User: An arginine sits in a loop of my target, followed by two isoleucines. The protein is a thioredoxin-like fold domain-containing protein from Spirochaetota, and I have a 79-residue minibinder design for it.

Target: MKIEIIGYKDALQSSLYKAVKKAIIKKRIIAGIEIIPESKKPANYYHSATPALYINGTLICSGMVPQAAVLEDAL

Starting binder: GNPVRIAWLIFVTLGGRTTVYIFYSLEEAKKAAKEKLEELREIEEDEDKSVILEKDVNGNKEAIYLYWKGEKVLEIIFN

How do they meet?

Advisor: All structures and outcomes here are computed, and none comes from an assay. The binder's second strand pairs with the target's backbone at Ala31, Ile33 and Ile35. Other binder residues meet the target helix carrying Lys21 and Ile25, and the loop holding that arginine, Arg28. Each step mutates the best design so far and is compared with it.

User: I'm tempted to drop arginine in place of the binder's Tyr24. Would I miss a better binder?

Advisor: No, predicted binding falls sharply. This loop tyrosine hydrogen-bonds to the backbone of target Ile24 and Ile29 and rests against Ile25, Arg28, Ile29 and Ile30. Arginine gives no reliable pose, probably because it cannot reproduce that fit.

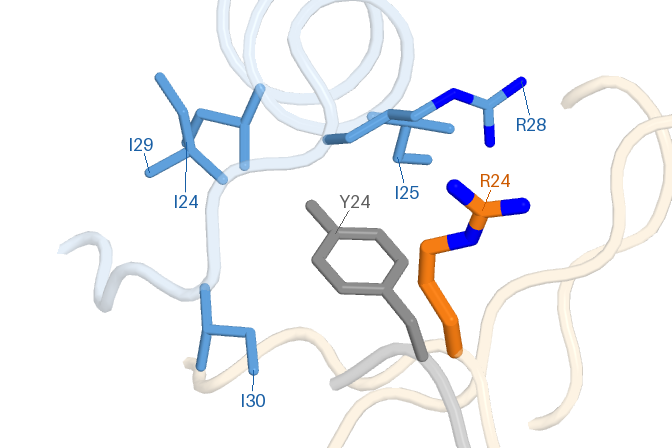
Arginine replacing Tyr24 near target Ile24, Ile25 and Arg28 to Ile30, with the old side chain gray, the new orange and target residues blue. These views use one predicted model apiece and draw its polar contacts as dashes; a bond that most other predictions lack is treated as absent in the text.

User: Is it an upgrade or a downgrade to put tyrosine in place of Gly15, asparagine of Arg17, alanine of Ile22 and valine of Asp56?

Advisor: A large predicted downgrade, with no dependable pose. Arg17 and Asp56 form salt bridges with target Glu34 and Lys21, which neutral replacements cannot make, and alanine offers target Ile24 less surface than Ile22 does. Any of the four could be responsible.

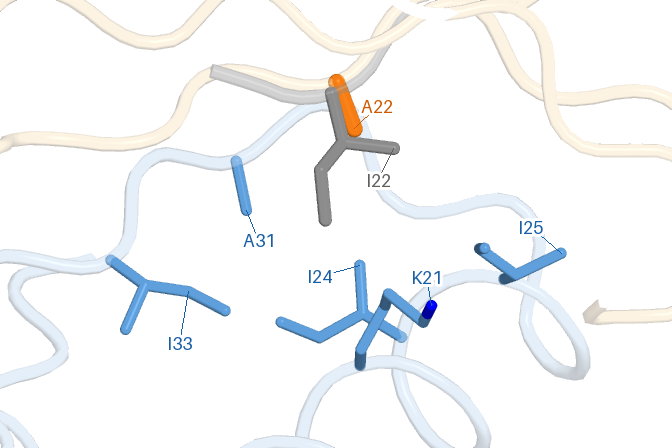
Alanine replacing Ile22, overlaid on the earlier pose, near target Ile24, Ala31 and Ile33.

User: What happens to affinity with phenylalanine in place of Arg17, isoleucine of Val20, leucine of Ile22 and tyrosine of Gly59?

Advisor: Predicted affinity drops steeply. The binder docks differently, with Tyr59 against target Lys9. Positions 17, 20 and 22 lose their steady contacts, including backbone bonds to target Ile33 and Ala31.

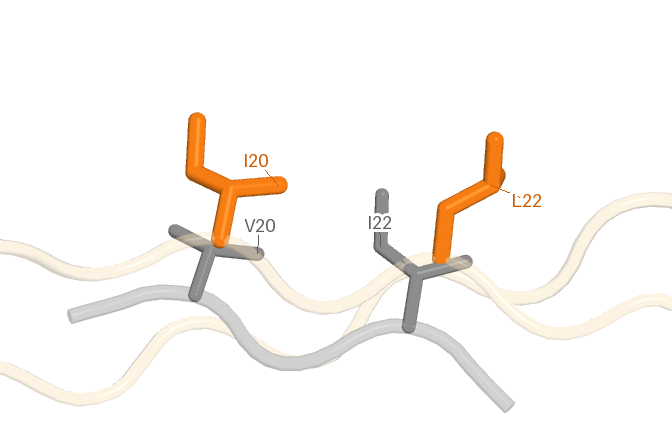
Leucine replacing Ile22 and isoleucine replacing Val20, with the earlier binder overlaid on the variant's pose.

User: Would I miss anything by dropping lysine in place of Ala32?

Advisor: No, it is predicted to bind about the same. Neither side chain at this helix position holds a target contact, and the starting design stays.

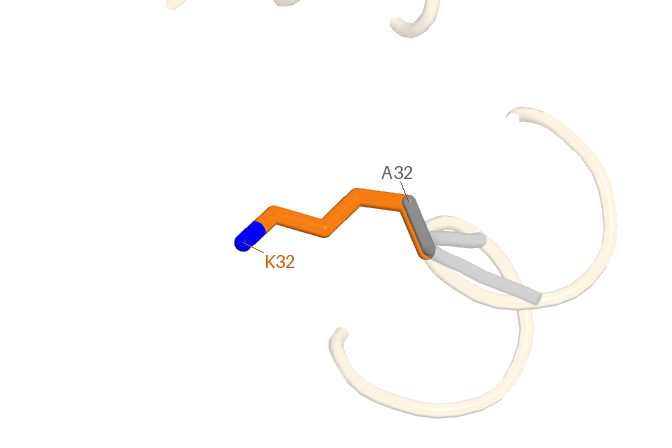
Lysine replacing Ala32, with no target residue close enough to draw.

User: Upgrade or downgrade: tyrosine in place of Arg5, leucine of Val20 and phenylalanine of Tyr24?

Advisor: A large downgrade in predicted binding, leaving no trustworthy pose. Phenylalanine lacks the hydroxyl that can bond to the target's backbone, and leucine reshapes the side chain facing target Tyr17. Neither is tested alone.

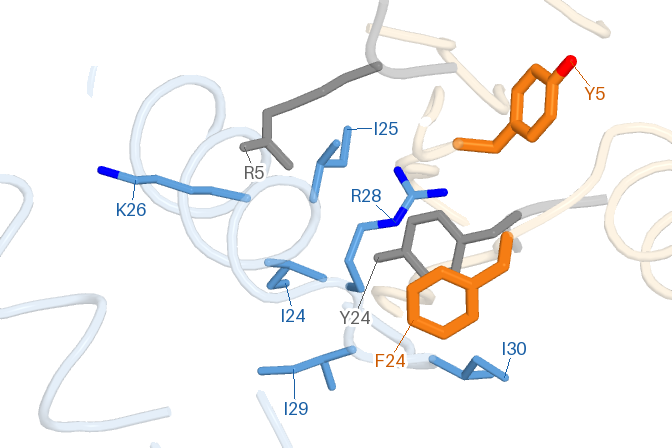
Phenylalanine replacing Tyr24 and tyrosine replacing Arg5, overlaid on the earlier pose, near target Ile24 to Lys26 and Arg28 to Ile30.

User: What does glutamate in place of Asp56 do to affinity?

Advisor: It raises predicted affinity. This third-strand residue keeps its salt bridge with target Lys21 and now also lies against the lysine, plausibly thanks to its extra methylene. Glu56 is carried forward.

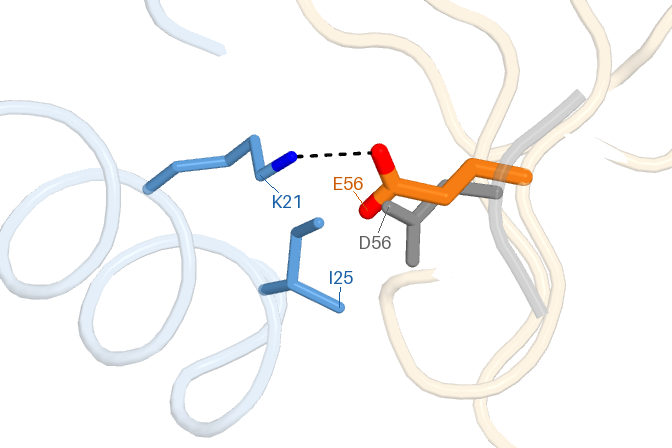
Glutamate replacing Asp56 near target Lys21 and Ile25.

User: Can I drop tryptophan in place of Ile22 without missing a better binder?

Advisor: Yes, predicted binding declines sharply, and no convincing pose emerges. Ile22 touches target Ile24 while its backbone bonds to target Ala31. This spot seems to need isoleucine's particular shape, which a broad indole cannot mimic.

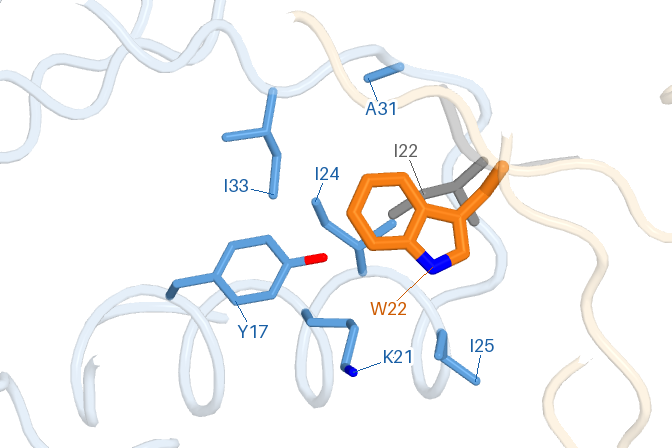
Tryptophan replacing Ile22 near target Ile24, Ala31 and Ile33.

User: Is tryptophan in place of Phe11, with glutamine for Tyr21 and tyrosine for Glu56, an upgrade or a downgrade?

Advisor: A large predicted downgrade. The ring at 11 shifts from target Leu12 to target Tyr17, and Tyr56 hydrogen-bonds to target Lys21 without pairing charges. Binder Arg5 and Phe23 also lose contacts, so the cost may be spread out.

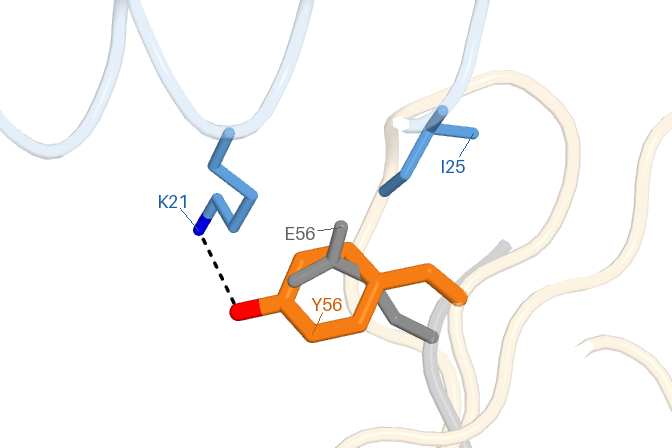
Tyrosine replacing Glu56 near target Lys21 and Ile25.

User: How does affinity respond to alanine in place of Gly15, tryptophan of Tyr24 and serine of Glu56?

Advisor: Predicted affinity is far lower. Ala15 keeps the backbone bond to target Lys40, but Trp24 touches only target Ile25 and Arg28, without tyrosine's hydrogen bonds. Binder Glu54 takes over the Lys21 salt bridge, while Ile22 loses its bond to target Ala31.

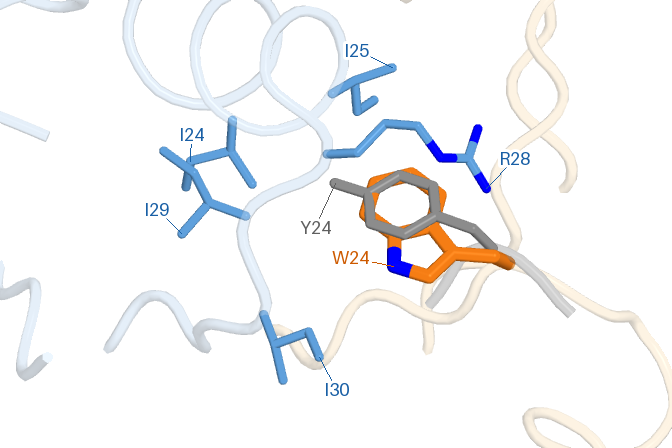
Tryptophan replacing Tyr24 near target Ile25 and Arg28 to Ile30.

User: I might drop the variant with phenylalanine in place of Leu9, methionine of Arg17, arginine of Tyr24 and glutamine of Glu28. Any loss?

Advisor: No, it is predicted to bind far worse, without a reliable pose. Methionine cannot form the salt bridge to target Glu34, though arginine at 24 may explain the result, having done the same alone.

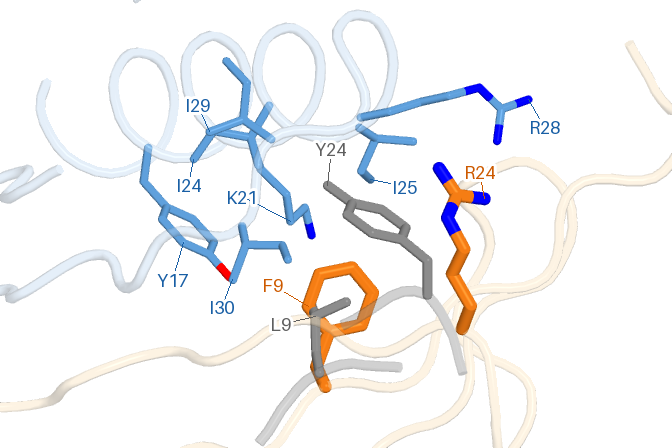
Arginine replacing Tyr24 and phenylalanine replacing Leu9 near target Tyr17, Lys21, Ile25 and Arg28.

User: Upgrade or downgrade: tyrosine in place of Trp8, aspartate of Ser25, threonine of Leu74 and tyrosine of Phe78?

Advisor: A predicted upgrade, and all four are carried forward. None steadily touches the target before or after, so the contacts don't explain the gain.

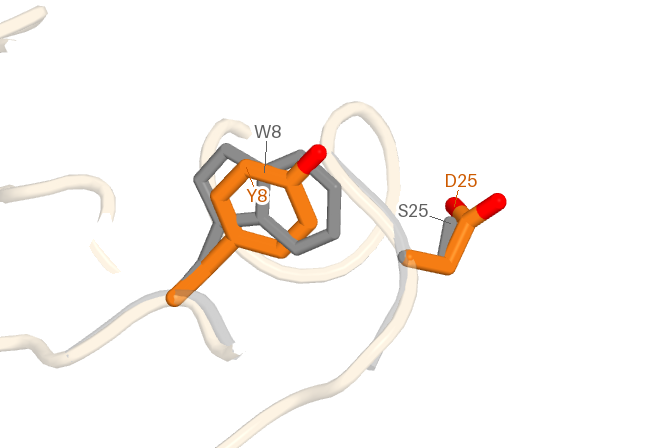
Tyrosine replacing Trp8 and aspartate replacing Ser25, with no target residue close enough to draw.

User: What does lysine in place of Tyr24 do to affinity?

Advisor: It lowers predicted affinity greatly. Tyrosine's hydrogen bonds and packing disappear, and binder residues 5 to 7 lose contacts too. Losing the ring and hydroxyl is the likely cause, perhaps aggravated by a positive charge close to target Arg28.

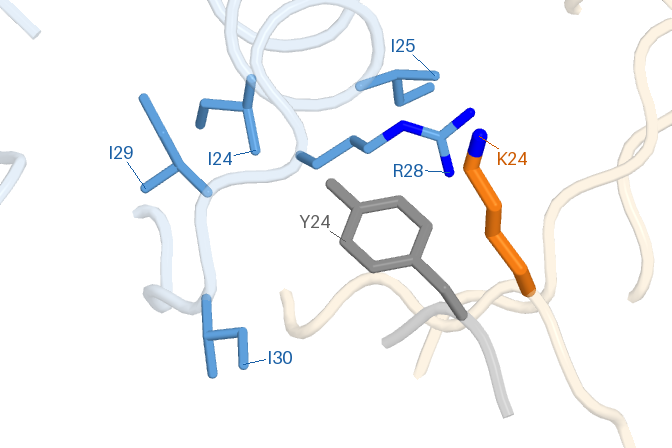
Lysine replacing Tyr24 near target Ile24, Ile25 and Arg28 to Ile30.

User: Would I miss a better binder by dropping methionine in place of Gly16, tyrosine of Arg17 and leucine of Phe23?

Advisor: Yes, keep all three; predicted binding improves. Met16 settles against target Pro37, which glycine only grazes. Binder Tyr17 gives up the Glu34 salt bridge but lies against target Ile36 as well as Lys40, while Leu23 loosens contact with target Ile30. Added nonpolar contact may outweigh the losses, though no single mutation can be credited.

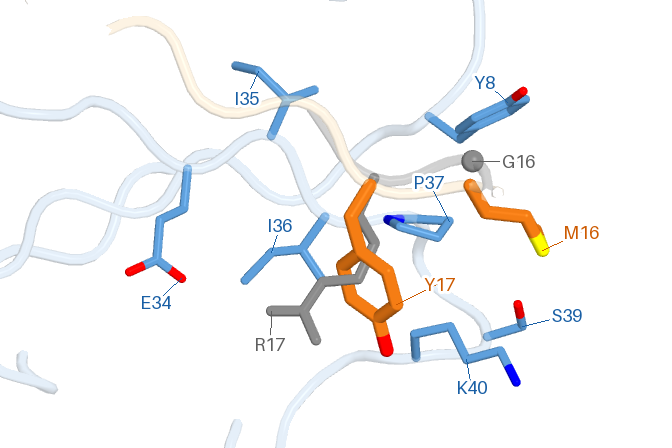
Tyrosine replacing Arg17 and methionine replacing Gly16 near target Glu34, Ile36, Pro37 and Lys40.

User: Is it an upgrade or a downgrade with glutamate in place of Arg5, glutamine of Ile6, leucine of Met16 and glutamine of Ile22?

Advisor: A predicted downgrade. Gln6 and Leu16 preserve contacts with target Arg28 and Pro37, but Glu5 only brushes target Ile25 and Lys26, where arginine packs. Gln22 puts a polar group against target Ile24 and Ile33 and loses the backbone bond to Ala31.

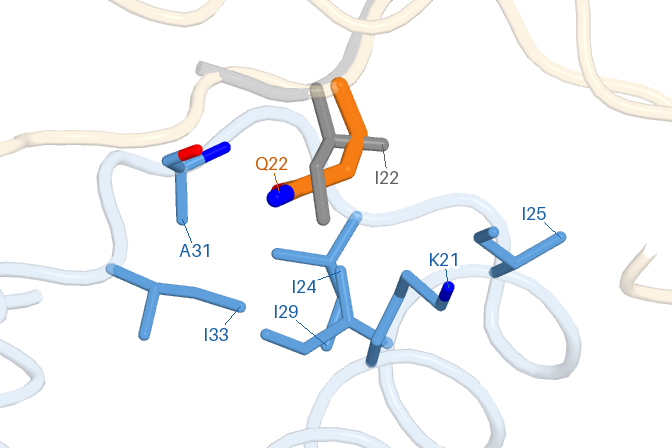
Glutamine replacing Ile22 near target Ile24, Ala31 and Ile33.

User: What becomes of affinity with glutamate in place of Arg5, serine of Asp25, leucine of Lys72 and lysine of Thr74?

Advisor: Predicted affinity goes down. Of these, only position 5 touches the target, and it again loses packing on target Ile25 and Lys26. Arginine's length may matter more than matching charges, but the other mutations could contribute.

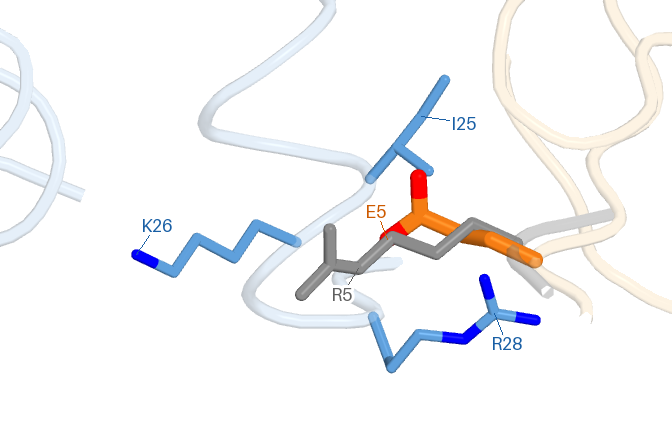
Glutamate replacing Arg5 near target Ile25, Lys26 and Arg28.

User: I'm tempted to drop aspartate in place of Glu56. Would that overlook a better binder?

Advisor: No, predicted binding is about the same, and Glu56 stays. Aspartate keeps the salt bridge with target Lys21 without the extra packing. Glutamate's earlier advantage therefore seems to depend on the surrounding design.

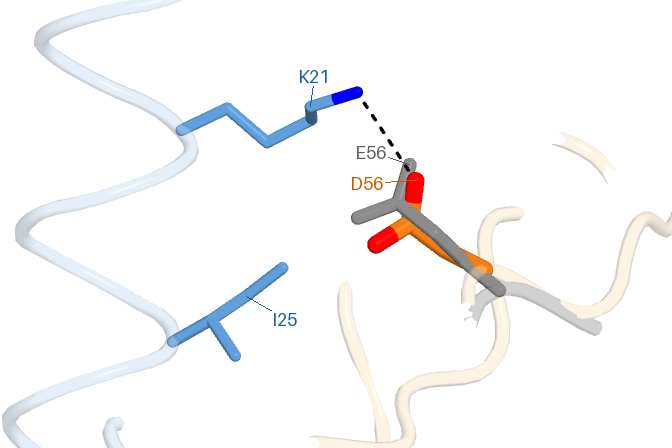
Aspartate replacing Glu56 near target Lys21 and Ile25.

User: Upgrade or downgrade: glutamate in place of Ile6, glutamine of Ala7 and tyrosine of Val20?

Advisor: A large predicted downgrade. All three keep their contacts, and Tyr20 also reaches target Ile35. However, binder Phe11 leaves target Leu12 and binder Tyr17 leaves target Ile36, so the added bulk may shift the interface.

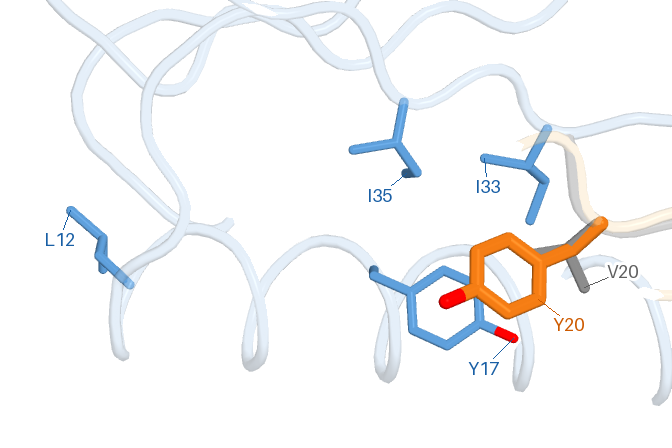
Tyrosine replacing Val20 near target Leu12, Tyr17, Ile33 and Ile35.

User: What does glutamine in place of each of Thr18, Tyr24 and Glu56 do to affinity?

Advisor: Predicted affinity falls steeply, and no credible pose remains. The variant gives up the ring at 24, the charge facing target Lys21 and a strand-favoring threonine whose backbone pairs with target Ile35. Their separate effects are unknown.

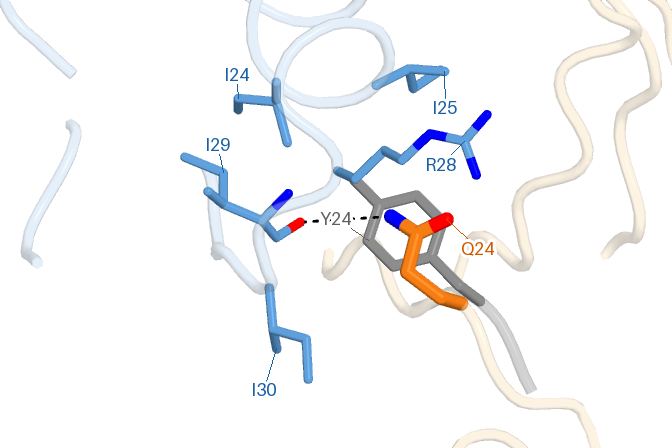
Glutamine replacing Tyr24 near target Ile24, Ile25 and Arg28 to Ile30.

User: Which design is best overall, and what does this target want?

Advisor: The best carries Tyr8, Met16, Tyr17, Leu23, Asp25, Glu56, Thr74 and Tyr78. It is predicted to bind far better than the start, with a confidently modelled interface.

Final binder: GNPVRIAYLIFVTLGMYTTVYILYDLEEAKKAAKEKLEELREIEEDEDKSVILEKEVNGNKEAIYLYWKGEKVTEIIYN

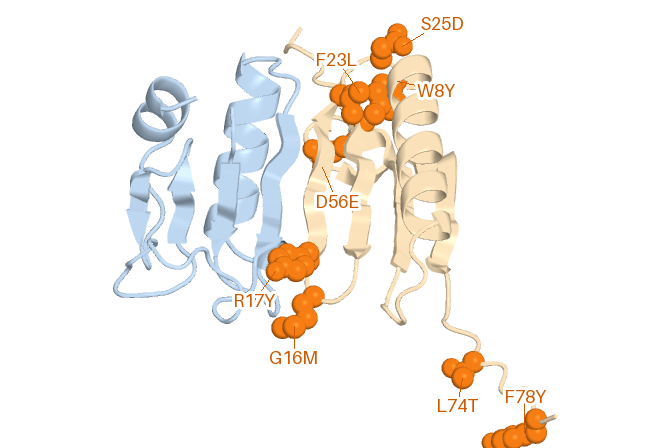
The final complex, with the target pale blue, the binder pale orange and side chains that differ from the start as orange spheres.

The predictions favor a binder strand whose residues 18, 20 and 22 pair with the backbone of target Ile35, Ile33 and Ala31. Compact, branched side chains suit it, with Val20 against target Tyr17 and Ile22 against target Ile24. Most clearly, they favor tyrosine at 24, whose ring and hydroxyl fit the target's isoleucine-rich patch around Arg28.

Around that core, they favor an acid of either length at 56 for target Lys21 and, with less direct evidence, Arg5 along target Ile25 and Lys26, Phe11 on target Leu12, and Met16 with Tyr17 over target Pro37, Ile36 and Lys40. They argue against replacing Tyr24, especially with a positive residue, adding bulk at 20 or 22, and removing the charge at 56.